# Reading the interface between a minibinder and Cas2

The starting design is a 74-residue minibinder that lays an N-terminal loop and parts of three helices against the CRISPR-associated endonuclease Cas2 from Enterococcus cecorum. All structures and binding effects here are computed by a model, and none is measured.

Target sequence: MMLLVCFDLPRDTKEKRKDARKFRQRLLDMGFTLKQYSLYERPIQRSDVKEKIIAELTEKLPKYGLITVYTLPDDVNDEQLQILGENAVKKSSRFAKFVIL

Starting binder: DGPEERSPMRKLKDPADRATYMEAQVLLYIAAKSKSPRRARAYFSQGLARLRKLIRRGMSKEDAAELVAVSAAQ

Here is the predicted structure of the unmutated complex.
Amino acid sequence: MMLLVCFDLPRDTKEKRKDARKFRQRLLDMGFTLKQYSLYERPIQRSDVKEKIIAELTEKLPKYGLITVYTLPDDVNDEQLQILGENAVKKSSRFAKFVIL
Amino acid sequence: DGPEERSPMRKLKDPADRATYMEAQVLLYIAAKSKSPRRARAYFSQGLARLRKLIRRGMSKEDAAELVAVSAAQ
Repeated sequence: MMLLVCFDLPRDTKEKRKDARKFRQRLLDMGFTLKQYSLYERPIQRSDVKEKIIAELTEKLPKYGLITVYTLPDDVNDEQLQILGENAVKKSSRFAKFVIL
Repeated sequence: DGPEERSPMRKLKDPADRATYMEAQVLLYIAAKSKSPRRARAYFSQGLARLRKLIRRGMSKEDAAELVAVSAAQ
């Protein structure tokens, strides 16, 4: 499994820029690696590790902005990704629902 | 001061458009990682659909192409 984190954090003040830097550093400290722009990725071995990581992220969220978190199976097809996004979803190639914090 | 400062997303004034950009970014990234050519094409198509919507709303084709290129380099 992989966790993806993508974010849009405001940077219009010195304090907001500092908060964005702290959030990015916290992702790195938690084992995420930068993939592109504001998209970070971390492998997770088990669901309890996922719950711990999400709890740690939620504990010190920036005051403003949008943070989206996605869970991706490493070895599964598109049908499982859609199940994560919508519990009653029929099989399709549509992108699964994302979580907005 | 971070890599996100250089994102074309910063040029989008509407927060909803920035959210759409992030969806496109994730879809294109997943397409590049997919082992199945069929799934890769499906995710890529969905990512392009988001970018076409943003172009209709005023995003430059150059910025859209940049995101595609960055994602393909993964």

The binder's acidic N-terminus meets the target's Arg11, Arg21 and Arg24, while binder Arg10 and Arg18 pair with target Asp8. Helix 1 crosses the target's strands, presenting Met22, Gln25, Val26, Tyr29, Ile30 and Lys33. Helix 2 reaches toward target Asn77 and Leu81, and helix 3 sits beside target Gln36 and Tyr37. Each step makes one or two swaps in the best design so far.

## The N-terminal loop

The first step is E4D, and the modelled interaction gets stronger. Glu4 lies against the target's Phe7, Arg11 and Ser38 and forms salt bridges with its Arg11 and Arg24. Aspartate, one carbon shorter, gives up Arg11 but keeps Arg24, and it hydrogen-bonds to target Tyr40 and the backbone of Ser38. The shorter reach seems to put the carboxylate where these donors can meet it. Binder Pro3 and Arg6 also settle against target Tyr37, as Pro8 leaves it. Asp4 is carried forward.

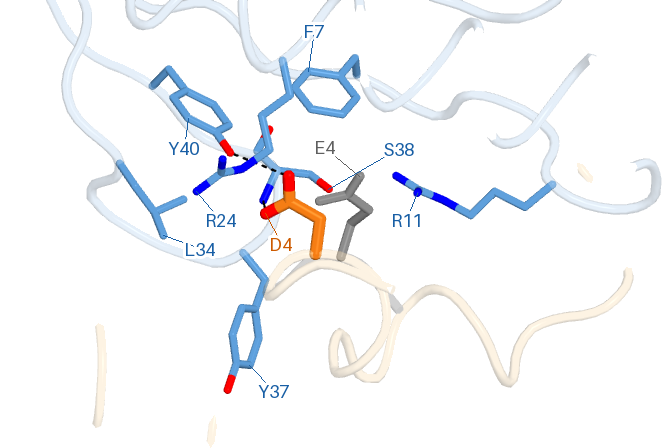
E4D near target Arg11, Arg24, Ser38 and Tyr40, with the old side chain in gray, the new one in orange and target residues in blue. In every panel, a dashed line is a polar contact in that particular model; the text counts only contacts that most of the models share.

Next come R6V and M9R together, which make the design less likely to bind, by the model. Val6 still touches target Tyr37, and Arg9 adds a salt bridge to target Asp8, which Met9 only leans on. But binder Arg10 loses its own bridge to Asp8, and Asp4 loses target Tyr40. The new arginine may simply displace its neighbor, though neither swap can be blamed separately.

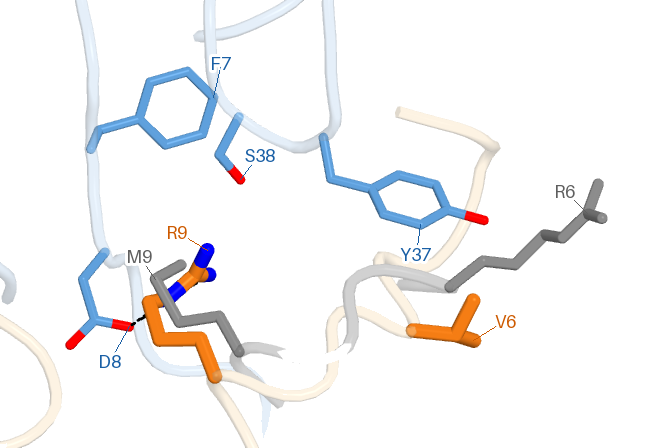
M9R and R6V beside target Phe7, Asp8, Tyr37 and Ser38.

## Helices 2 and 3

With V70K, in helix 3, the modelled interaction weakens. Val70 rests against target Gln36, whereas lysine only grazes Gln36 and Tyr37. Binder Asp4 also loses some contact with target Tyr40. A charge with no partner at the edge of the interface may be a poor trade for valine's compact surface.

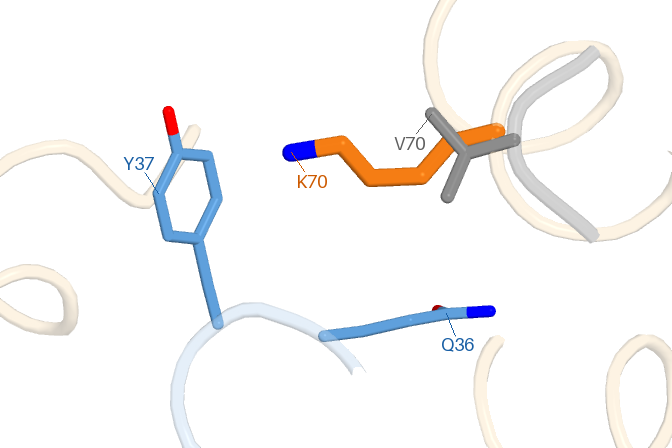
V70K next to target Gln36 and Tyr37.

Y43T, in helix 2, leaves predicted binding about where it was. In the best design so far, Tyr43 touches the target's Val76, Gln80 and Leu81 and hydrogen-bonds to the backbone at Asn77 and Leu81. Threonine keeps only the Leu81 contact. Since so much can go at so little cost, this patch probably contributes little. With nothing gained, Tyr43 stays.

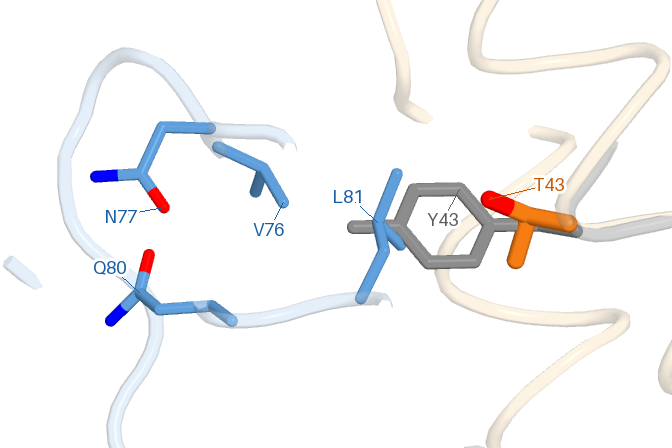
Y43T facing target Val76, Asn77, Gln80 and Leu81.

## Helix 1 and the flanking contacts

After R18N, the design is far less likely to bind, by the model. Arg18 lies against target Asp8 and forms a salt bridge with it, and asparagine has neither the charge nor the length to do the same. The model can no longer place the binder reliably, so there are no new contacts to read. The salt bridge looks like an anchor for the whole arrangement.

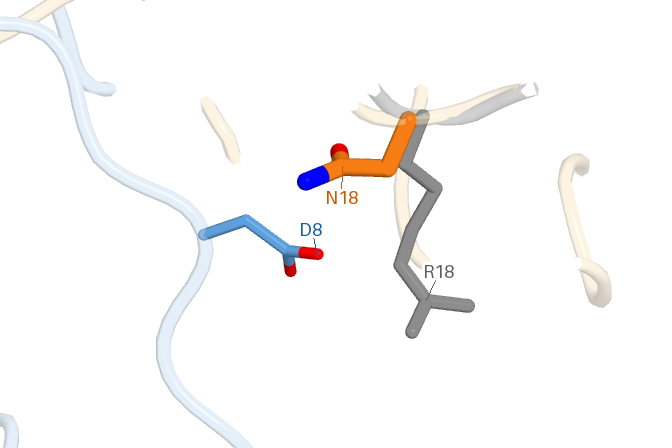
R18N near target Asp8, with the variant laid onto the earlier design's pose.

Pairing Y43V with V70Q makes no clear difference to the modelled interaction, and neither is kept. Val43, like threonine, holds on to target Leu81 alone. Gln70 only brushes target Gln36, much as lysine did. Unless the two swaps offset each other, valine's contact is dispensable, and the earlier loss may have had more to do with lysine's charge.

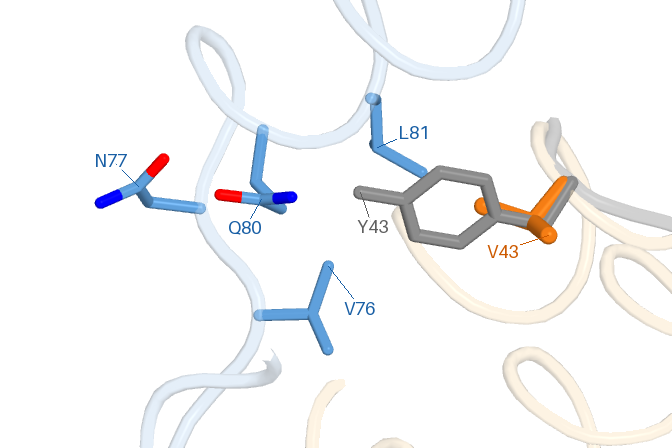
Y43V beside target Val76, Asn77, Gln80 and Leu81.

The step combining Q25H and R39M weakens the modelled interaction. Gln25, in helix 1, hydrogen-bonds to target Gln36 and the backbone of Tyr37. Histidine touches both but bonds to neither, and the binder's loop shifts, with Asp4 trading its bonds to target Ser38 and Tyr40 for links to Arg11 and Tyr37. Met39 touches target Asn77 and Asp78 just as Arg39 does. That makes position 25 the likelier cause, although this step doesn't isolate it.

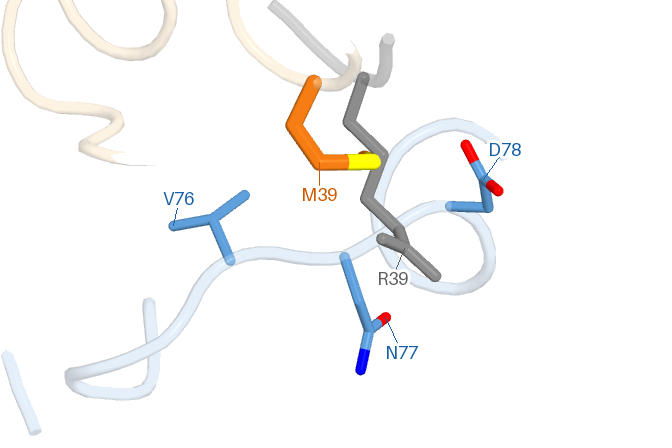
R39M alongside target Val76, Asn77 and Asp78.

R18N returns together with Q74R, and the predicted interaction is much weaker. The Arg18 bridge to target Asp8 is gone again, and again the binder's placement is uncertain. Gln74, the binder's C-terminal residue, makes only glancing contact with target Lys35 and Gln36. Because R18N alone causes a large drop, all we learn about Arg74 is that it doesn't rescue the design.

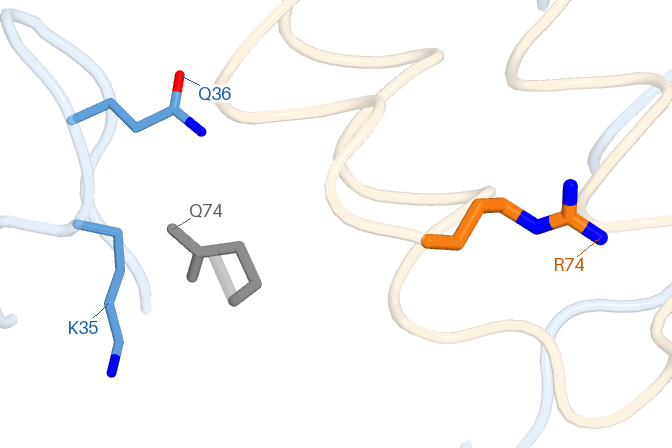
Q74R near target Lys35 and Gln36, with the variant laid onto the earlier design's pose.

## Polar contacts of the loop and helix 1

R10M lowers the modelled likelihood of binding. Arg10 bridges to target Asp8 but also sits close to the like charge of target Arg11. Methionine removes that repulsion and rests against Arg11, yet it gives up the bridge, and binder Asp4 loses target Tyr40. The attraction to Asp8 appears to be worth more than the repulsion costs.

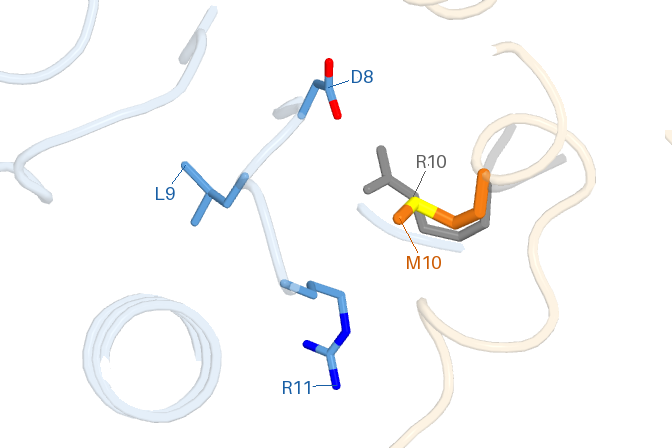
R10M among target Asp8, Leu9 and Arg11.

Under D4N, the modelled interaction becomes weaker. Asparagine is nearly the same shape as aspartate and keeps the hydrogen bond to the backbone of target Ser38, but it loses the Arg24 salt bridge and the Tyr40 bond. Binder Pro3 and Arg6 also come away from target Tyr37. Taken with E4D, this suggests that position 4 needs both a short side chain and a negative charge.

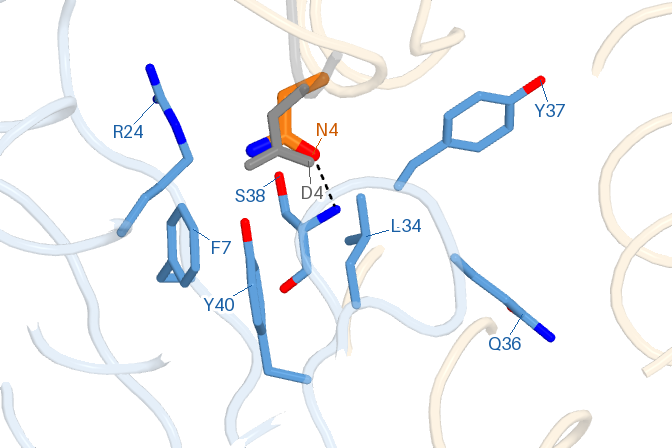
D4N surrounded by target Arg24, Tyr37, Ser38 and Tyr40.

Q25L makes the design much less likely to bind, by the model. Leucine still fits against target Gln36 and Leu39, but it cannot make glutamine's hydrogen bonds to Gln36 and the Tyr37 backbone. Binder Val26 also loses target Cys6. Histidine lost the same hydrogen bonds, so filling this space is apparently not enough: the target's polar groups seem to need a well-placed partner.

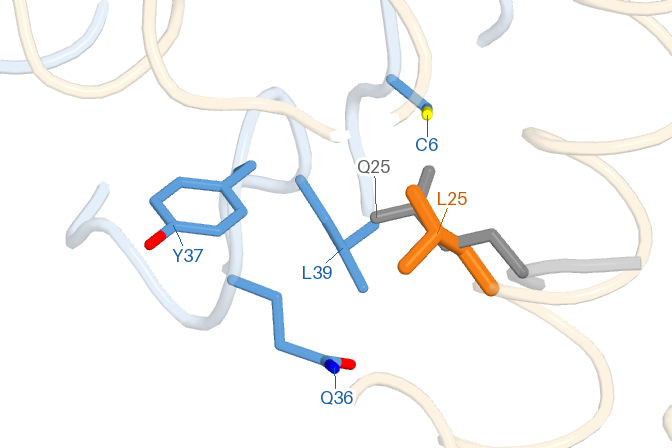
Q25L against target Cys6, Gln36, Tyr37 and Leu39.

With R6K, the modelled interaction strengthens. Lysine lies against target Tyr37 just as arginine does, and both offer an aromatic ring a long chain and a positive charge. Nothing else shifts noticeably, so the contacts don't explain the gain. Lys6 joins Asp4 in the best design so far.

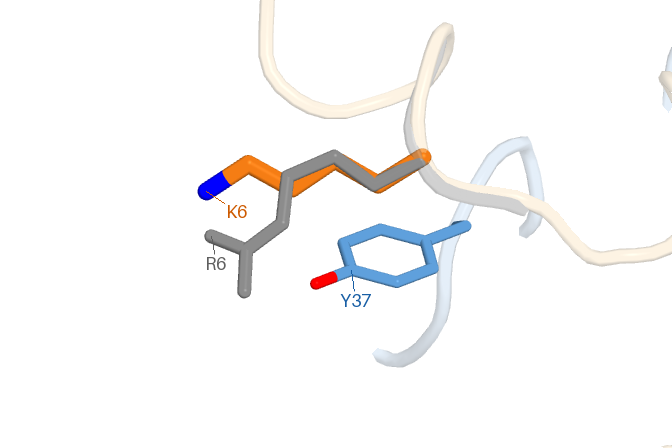
R6K beside target Tyr37.

## The nonpolar face and its rim

M22Q and L27I together leave the modelled interaction essentially unchanged. Met22 spreads across the target's Cys6, Phe7, Asp8 and Leu66. Glutamine covers less, touching Cys6, but adds a hydrogen bond to the Phe7 backbone. Ile27 reaches target Leu84, where Leu27 has no steady contact, while binder Lys33 loses its salt bridge to target Glu41. Gains and losses may cancel, and neither swap is carried forward.

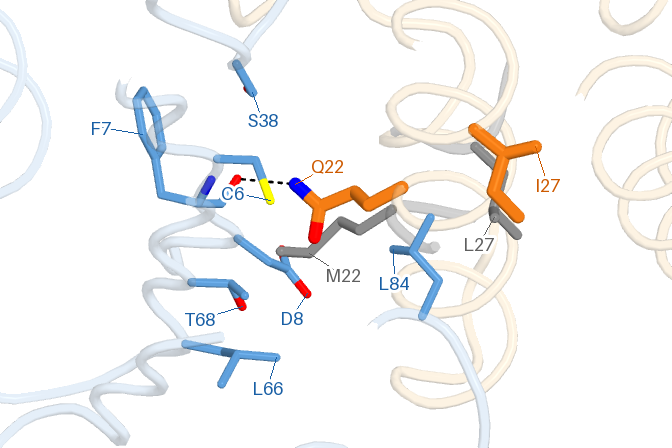
M22Q and L27I with target Cys6, Phe7, Asp8, Leu66 and Leu84.

L27Y gives a weaker predicted interaction. The larger tyrosine finds target Ile83, a contact leucine lacks, while binder Asp4, some way off, loses target Phe7. That offers little explanation, but it shows that an added contact need not improve a design.

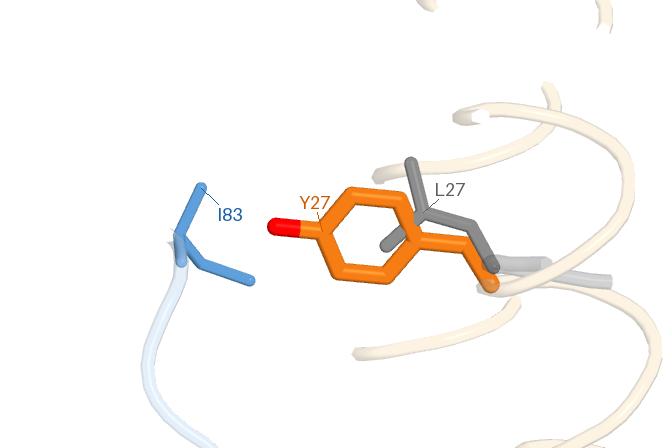
L27Y next to target Ile83.

For R39Y, the model finds binding about as likely as before. Arg39 touches target Asn77 here, and tyrosine touches both Asn77 and Asp78. Losing the positive charge has no evident cost and the ring brings no evident benefit, which fits the loose requirements seen at position 43 of the same helix. Arg39 remains.

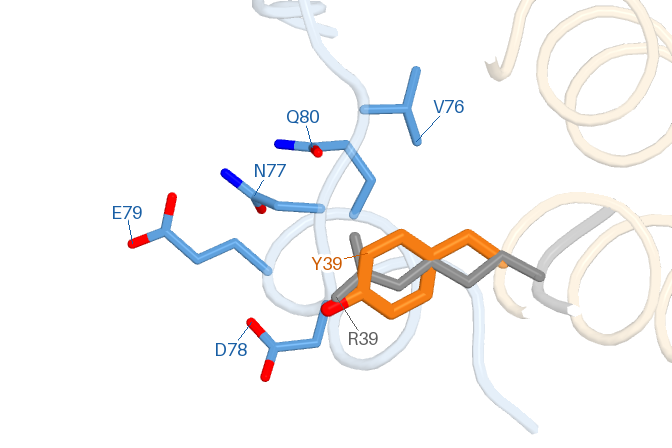
R39Y near target Asn77, Asp78 and Glu79.

## The N-terminal tip and helix 1

G2D arrives with E23T, and the design becomes more likely to bind, by the model. Gly2 has no steady contact, whereas Asp2 forms a salt bridge with target Arg11 and rests against target Arg21. Binder Glu5 gives up its own bridge to Arg11. Position 23 has no steady contact as either glutamate or threonine. An extra acid among the target's arginines is the more visible explanation, but the credit belongs to the pair, and both swaps are kept.

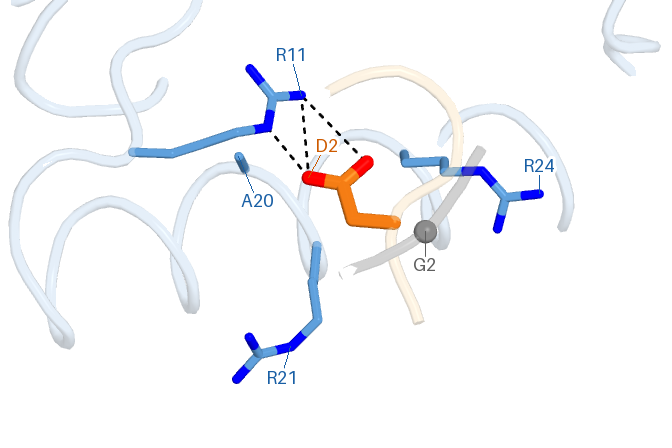
G2D among target Arg11, Ala20, Arg21 and Arg24.

## The resulting complex

The best design overall carries G2D, E4D, R6K and E23T. Its modelled interaction is far stronger than that of the starting design, and the model is confident in the interface.

Final binder: DDPDEKSPMRKLKDPADRATYMTAQVLLYIAAKSKSPRRARAYFSQGLARLRKLIRRGMSKEDAAELVAVSAAQ

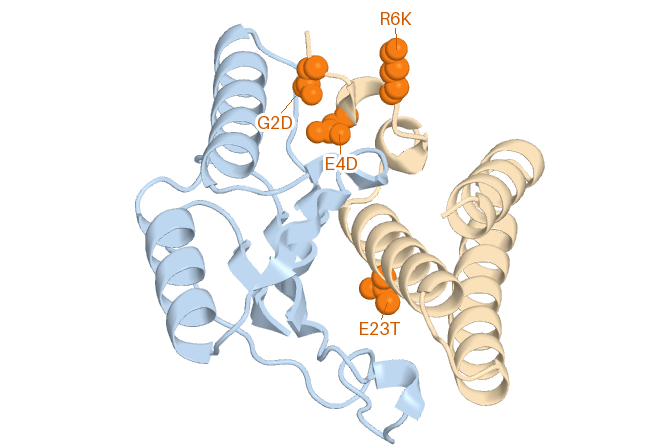
The whole final complex, with the target in pale blue, the binder in pale orange and the side chains that differ from the start as orange spheres.

## What Cas2 wants from a binder

The predictions favor a binder that meets target Asp8 with long, positive side chains, above all Arg18 and also Arg10. They favor glutamine at position 25, hydrogen-bonded to target Gln36 and the Tyr37 backbone. In the loop, they prefer aspartate at position 4, where it reaches target Ser38 and Tyr40, and lysine over arginine at position 6, against target Tyr37. Asp2, facing target Arg11, is favored in company with Thr23.

Binder Val26, Tyr29 and Ile30 cover the target's largely nonpolar strands, with Tyr29 and Lys33 engaging target Glu41, but these positions were never swapped. Met22 can give way to glutamine, at least alongside Ile27, and positions 39 and 43 look tolerant.

The changes to avoid, by the model, are removing the charge at binder positions 4, 10 or 18, making position 25 nonpolar, and placing tyrosine at 27 or lysine at 70. The predictions tend to reward well-placed charges and hydrogen bonds around the target's Asp8 and its stretch from Gln36 to Tyr40, while extra surface at the rim brings no gain.